Changing a minibinder against a bacterial acylphosphatase

The target is a bacterial acylphosphatase: MIAYILTIYGKVQGVFYRDFVQENAKKLHITGWVKNETDGSVSAFVQGERGNLLALIDILETGPSHADVTRIEKTALLPEESLKEFTIK

The starting binder, which is the first baseline: DARERVRAAMYDAFQAALARLGFELTYAEQDDALSEILAEWRAAGGKMSEILADVARLLRALLRRRRQ

Structure prediction before any mutation:
């Protein structure tokens, strides 16, 4: 199990982006959280199997219909094994 | 996919309702409102054919609850 912090830029707030992240993370057995940042970006902590995390990132670059994702930055970190769900903050 | 069709339709209905009501919400506030409305709409067994009226009703109720 590996983990990333993702920072997602673009038109990503006000477009159901957090709901989109949660849906796809759950389908891929990824735990963590997603939140809106005050600078307009969306941040997410994601952890799970490497292949599923890479698939999630590809899905998140597309985003939901009205989103416009311009960049996703990722930074590796240690998993939080206590997190058993994927939540919207 | 069916879930994405709901998101797209609800976004459109929400923007139309917001414009009619004349409220200004930040994008973050819009996200929070959209999440609440989606959850309530699904819990009530919402139908795509009624989504415009349902979203308008739910948005009015949500904004009324937040006003003191």

All structures here are computer models, and every effect on binding is predicted from them rather than measured.

What does Y11→K do in the binder's first helix, where the tyrosine rests against the target's V15 and H66?

Prediction: The mutant is predicted to bind much more weakly, and the baseline stays. It cannot be placed reliably on the target, so its contacts are unknown. A flexible, charged lysine is probably a poor substitute for a broad ring against valine and histidine.

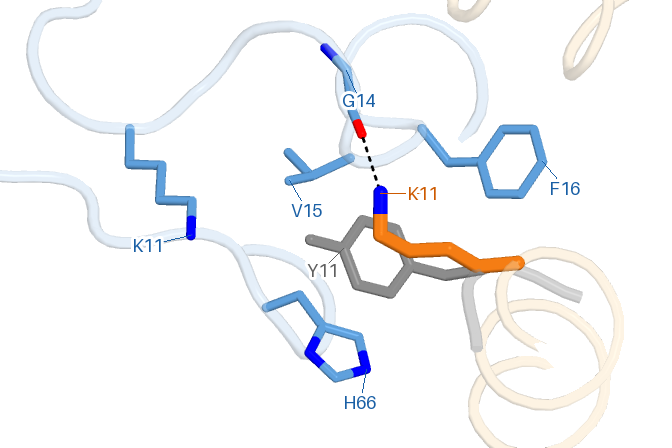
Binder change Y11→K near target V15, F16 and H66, with the old side chain gray, the new one orange and target residues blue. Each close-up shows one of several predicted models, with close polar atoms joined by dashes; the description keeps to bonds found in a majority of the models.

What about E4→R/R7→W in the same helix? Binder E4 touches target P64 and hydrogen-bonds to S65, while binder R7 lies against target F16 and F20 and forms salt bridges with D19 and E23.

Prediction: A large predicted loss, so neither change is kept. No dependable binding position emerges. Tryptophan cannot form arginine's salt bridges, and arginine cannot accept hydrogen bonds as glutamate does, so either change could be responsible.

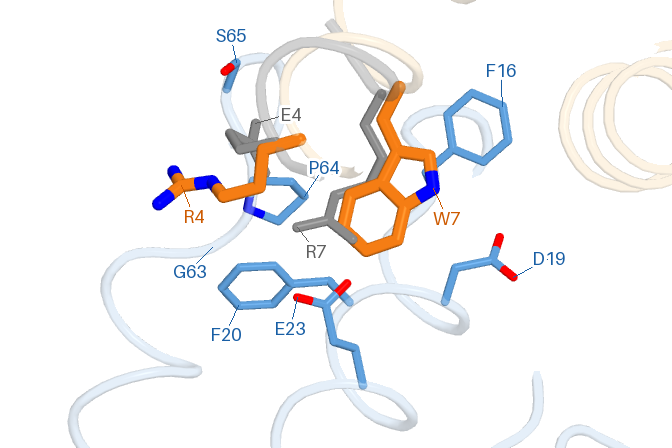
Binder changes E4→R/R7→W with target F16, D19, F20, E23, P64 and S65.

How does M10→W fare, at a first-helix methionine that touches the target's F16?

Prediction: Predicted affinity decreases sharply, and the change is dropped. The binder's placement is uncertain, but a rigid indole may be too bulky for a space that the pliable methionine fits.

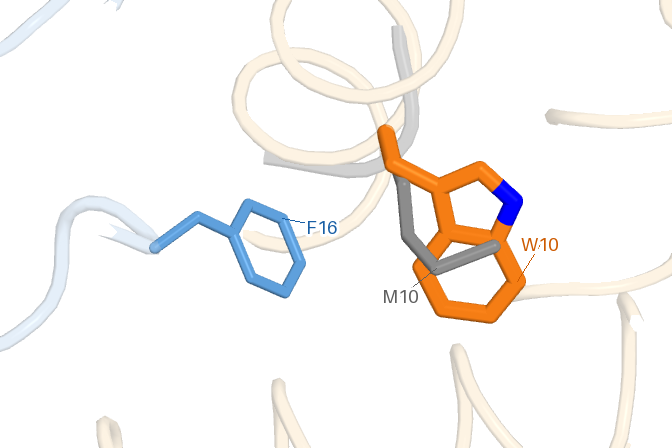
Binder change M10→W beside target F16.

What follows from E4→H? The binder's glutamate touches target P64 and hydrogen-bonds to both the backbone and side chain of S65.

Prediction: This mutant is predicted to bind more weakly, so E4 stays. The histidine touches and hydrogen-bonds to target S65, but the backbone bond and the P64 contact are gone. It seems to do only part of the glutamate's job.

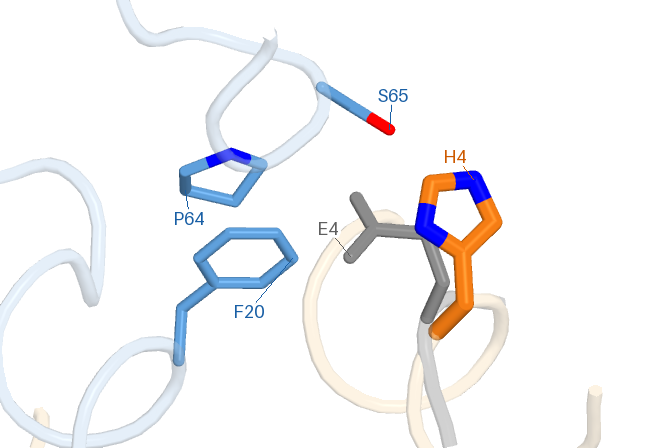
Binder change E4→H near target F20, P64 and S65.

What happens with D31→Y/D32→M in the second helix? Binder D31 sits against target Q13 and G14 and hydrogen-bonds to N36 and the backbone of G14, V15 and F16. Binder D32 forms a salt bridge with target R18.

Prediction: The predicted loss is large, and both aspartates stay. Modelling gives no trustworthy complex. Removing both negative charges probably costs the loop hydrogen bonds and the salt bridge, though their shares cannot be separated.

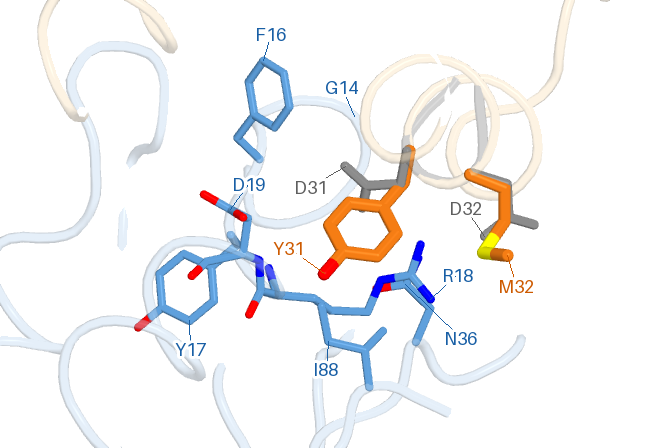
Binder changes D31→Y/D32→M laid onto the baseline's pose, near target G14, F16, R18 and N36.

And D31→E, which lengthens the acidic side chain that bonds to the target's G14 to F16 backbone and N36?

Prediction: Binding is predicted to be far weaker, and the baseline stands. The mutant has no well-defined place on the target. Since the charge is preserved, reach likely matters: aspartate appears to hold its carboxylate at just the distance the loop's backbone NH groups require.

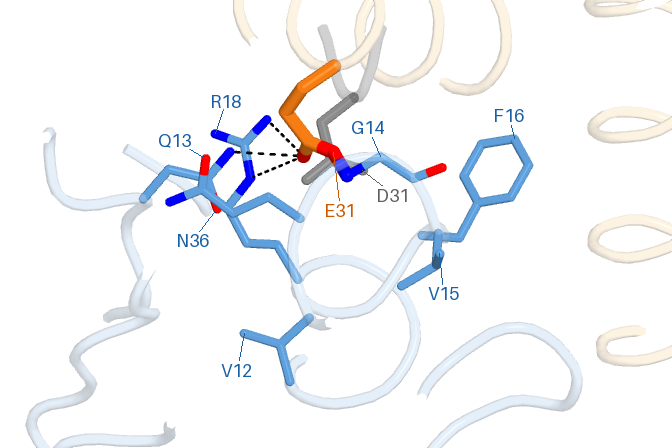
Binder change D31→E with target Q13, G14, V15, F16, R18 and N36.

What is the effect of A28→L/D31→L? Binder A28 only grazes target Q13 and N36, one helical turn from the loop-binding D31.

Prediction: Predicted affinity decreases greatly, and the pair is discarded. The new contacts cannot be established. Leucine's side chain makes no hydrogen bonds, which would fit a need for aspartate at 31, although the change at 28 may contribute.

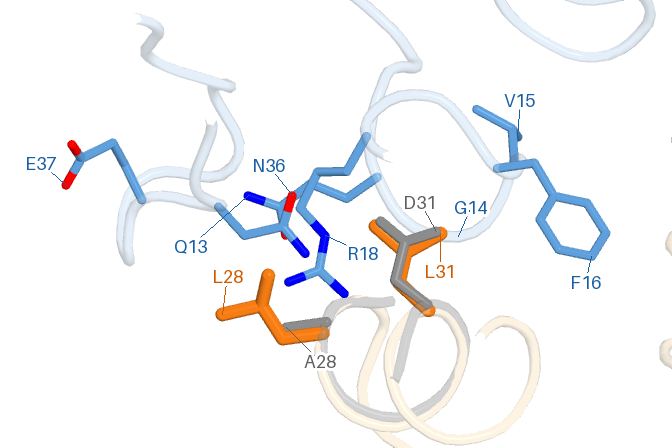
Binder changes A28→L/D31→L laid onto the baseline's pose, near target Q13, G14, V15, F16 and N36.

How does R3→Q/Y11→H compare? In the first helix, binder R3 forms salt bridges with target D19 and E23, and binder Y11 contacts target V15 and H66.

Prediction: It is predicted to bind more weakly and is set aside. Binder Q3 touches target E23 without either salt bridge, while binder H11 keeps the tyrosine's partners. The cost could come from the lost charge, the smaller and more polar ring, or both.

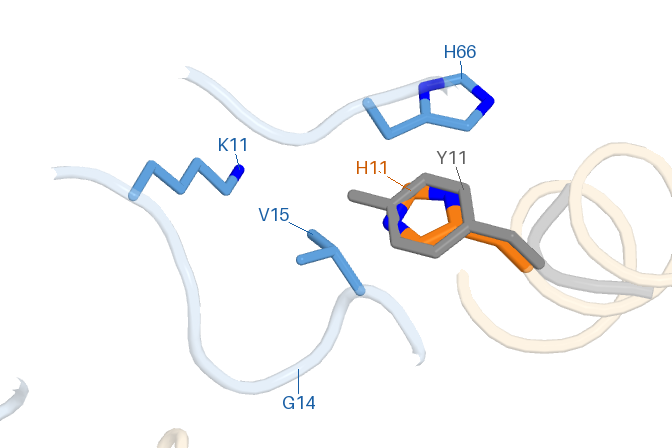
Binder change Y11→H near target G14, V15 and H66.

What does Y27→P do early in the second helix? The binder's tyrosine leans on target Q13, and its backbone hydrogen-bonds to the backbone of target G14.

Prediction: The mutant is predicted to bind much more tightly and becomes the baseline. Proline makes the same contacts, so they do not explain the gain. Its ring restricts the backbone and often suits the start of a helix, so it may steady this segment against the target's loop.

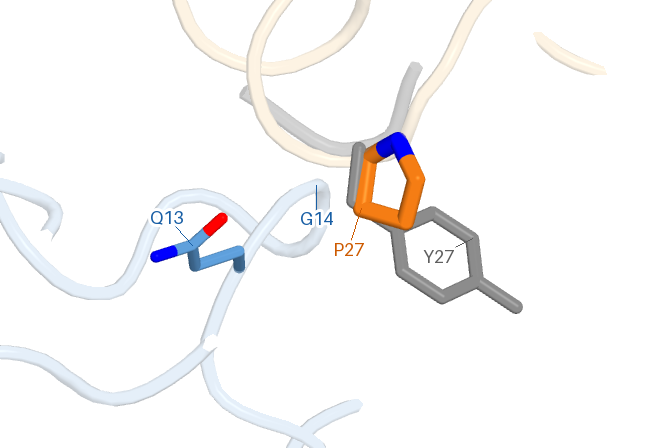
Binder change Y27→P beside target Q13 and G14.

How does E4→H behave on this baseline, where the binder's glutamate still engages target P64 and S65?

Prediction: This time the predicted loss is large, and E4 is retained. The histidine makes no lasting contact with the target. Both tests suggest that a carboxylate suits the backbone and hydroxyl of target S65 better than an imidazole does.

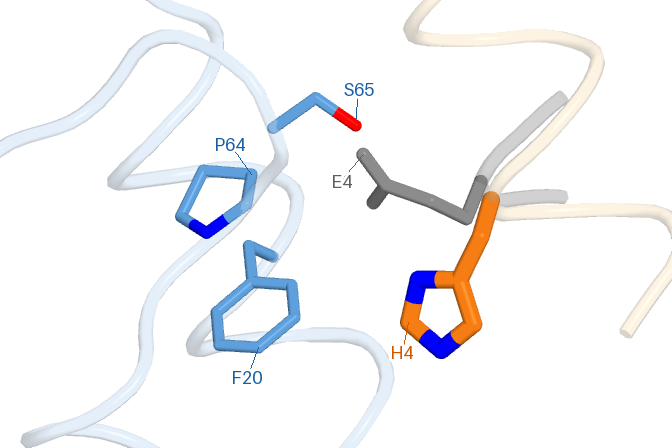
Binder change E4→H with target F20, P64 and S65.

What about L34→Q, at a second-helix leucine that presses on the target's F16?

Prediction: Predicted affinity decreases, so the leucine stays. Binder Q34 touches target G14 and F16 and hydrogen-bonds to the G14 backbone. Binder D31 gains a salt bridge with target R18 but loses its bonds to the V15 and F16 backbone. Despite some added packing elsewhere, a polar group here appears to disturb the aspartate's hold on the loop.

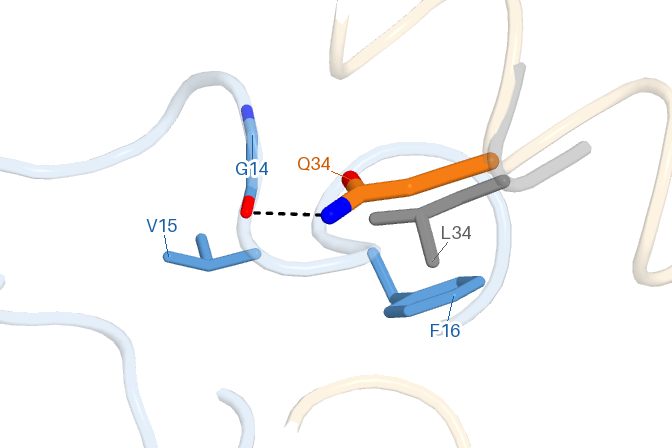
Binder change L34→Q near target G14, V15 and F16.

What comes of A28→I, where the binder's alanine lies just within reach of target Q13 and N36?

Prediction: Predicted affinity is essentially unchanged, and the baseline keeps alanine. The isoleucine settles against target Q13, but nonpolar contact with a polar side chain at the interface's edge probably adds little.

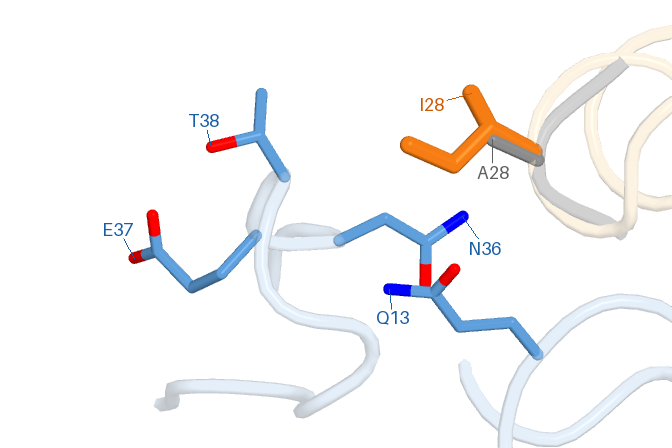
Binder change A28→I with target Q13, N36, E37 and T38.

How does R3→A/A19→P fare in the first helix? In this baseline binder R3 touches target E23 without a salt bridge, and binder A19 has no regular contact with the target.

Prediction: A predicted gain, and both changes join the baseline. Binder A3 hardly reaches target E23, and binder P19 stays off the interface. Elsewhere, binder S35 gains a hydrogen bond to target D19 as binder R7 loses its salt bridge to that residue. The helices may sit a little differently, but neither change can be credited alone.

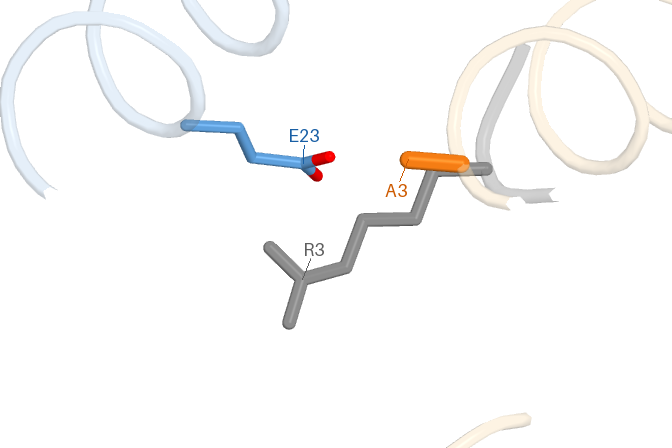
Binder change R3→A beside target E23.

What happens with A28→I/S35→Q in the second helix? Binder A28 skims target Q13 and N36, and binder S35 hydrogen-bonds to target D19.

Prediction: The mutant is predicted to bind much more weakly and is not kept. Binder I28 makes only glancing contacts, and binder Q35 touches target D19 without the hydrogen bond. Salt bridges appear elsewhere, but binder P27 loses its contacts with target Q13 and G14, and binder D12 its bond to target H66. Because A28→I alone was neutral on the previous baseline, the longer side chain at 35 is the likelier cause.

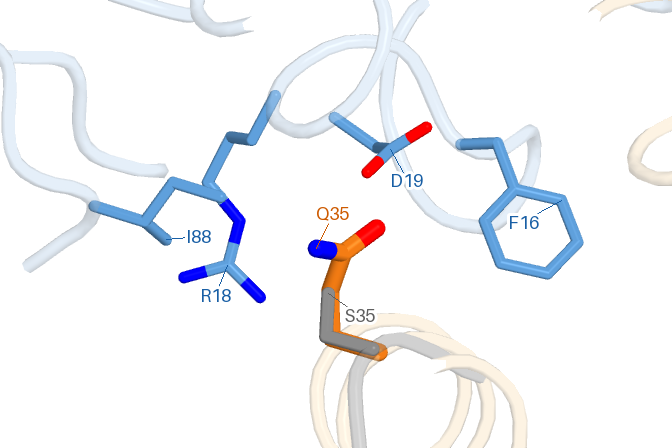
Binder change S35→Q near target F16, R18 and D19.

What is the effect of Y11→F/R66→L? Binder Y11 rests on target V15 and H66, while binder R66, in the third helix, has no consistent target contact.

Prediction: Predicted affinity increases, and this mutant becomes the baseline. Binder F11 keeps both contacts and adds target F16, while binder L66 remains uninvolved. A ring without the hydroxyl plausibly suits this largely nonpolar patch, though an indirect effect from position 66 cannot be excluded.

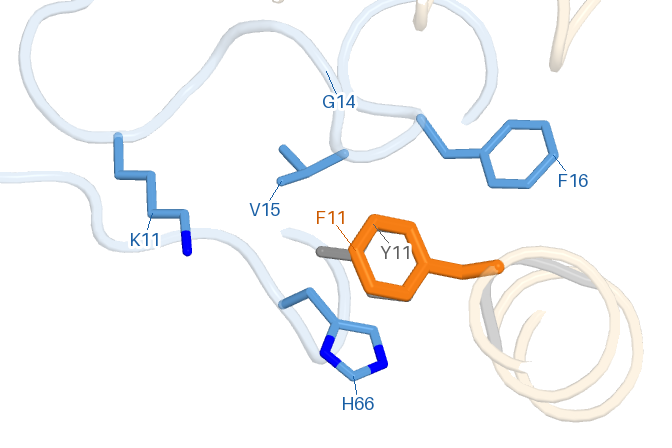
Binder change Y11→F with target V15, F16 and H66.

How does A2→Y/L34→Q compare? Binder A2, in the first helix, makes no sustained target contact, and binder L34 lies against target F16.

Prediction: A large predicted loss leaves the baseline in place. Binder Y2 finds no partner, and binder Q34 again touches target G14 and F16 and bonds to the G14 backbone. Other contacts form, but binder P27 lets go of target Q13 and G14, and binder D1 loses a salt bridge with target K27. As before, glutamine may unsettle the fit along the loop, although the tyrosine's part is unknown.

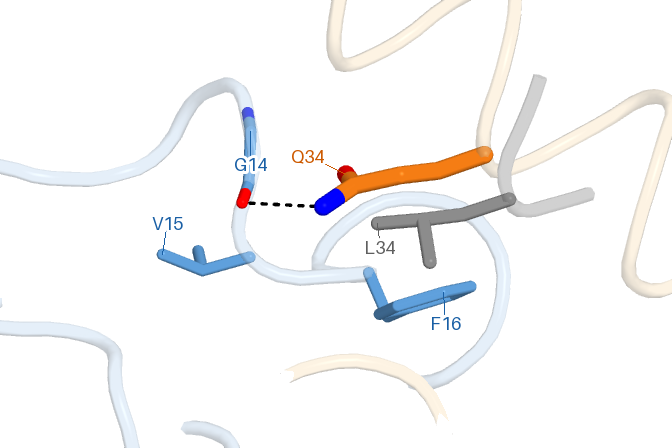
Binder change L34→Q beside target G14, V15 and F16.

What does A8→V do, at a first-helix alanine that lightly brushes target S65 and H66?

Prediction: The mutant is predicted to bind about as tightly as the baseline, which is kept. Valine's contact with the same residues is just as faint, so its extra carbons probably find little to pack against.

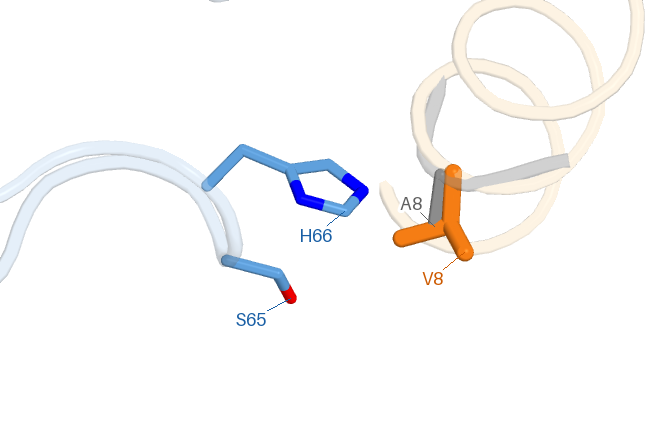
Binder change A8→V near target S65 and H66.

The best design overall carries R3→A/Y11→F/A19→P/Y27→P/R66→L and is predicted to bind much more tightly than the start. Its sequence is: DAAERVRAAMFDAFQAALPRLGFELTPAEQDDALSEILAEWRAAGGKMSEILADVARLLRALLRRLRQ

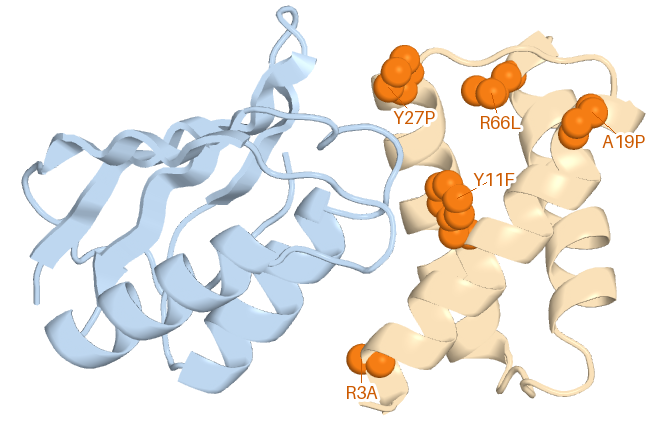
The whole final complex, with the target pale blue, the binder pale orange and side chains that differ from the start as orange spheres.

What does this target want from a binder?

The predictions favor a close fit to the target's Q13 to F16 loop, with aspartate at binder position 31 bonding to its backbone and proline at 27 alongside. Around the target's F16 they favor nonpolar binder side chains: methionine at 10, an aromatic ring such as phenylalanine at 11, and leucine at 34, joined by the untested L38. Polar binder residues complete the modelled interface: E4 meets target S65, R7 meets target E23 while lying on F16 and F20, D32 pairs with target R18, and the small S35 bonds to target D19.

The predictions argue against replacing binder D31, even with glutamate, and against histidine at 4, tryptophan at 10, lysine at 11, and glutamine at 34 or probably 35. Larger nonpolar side chains at 8 and 28 bring no predicted benefit, and new contacts do not appear to make up for a loosened hold on the target's loop.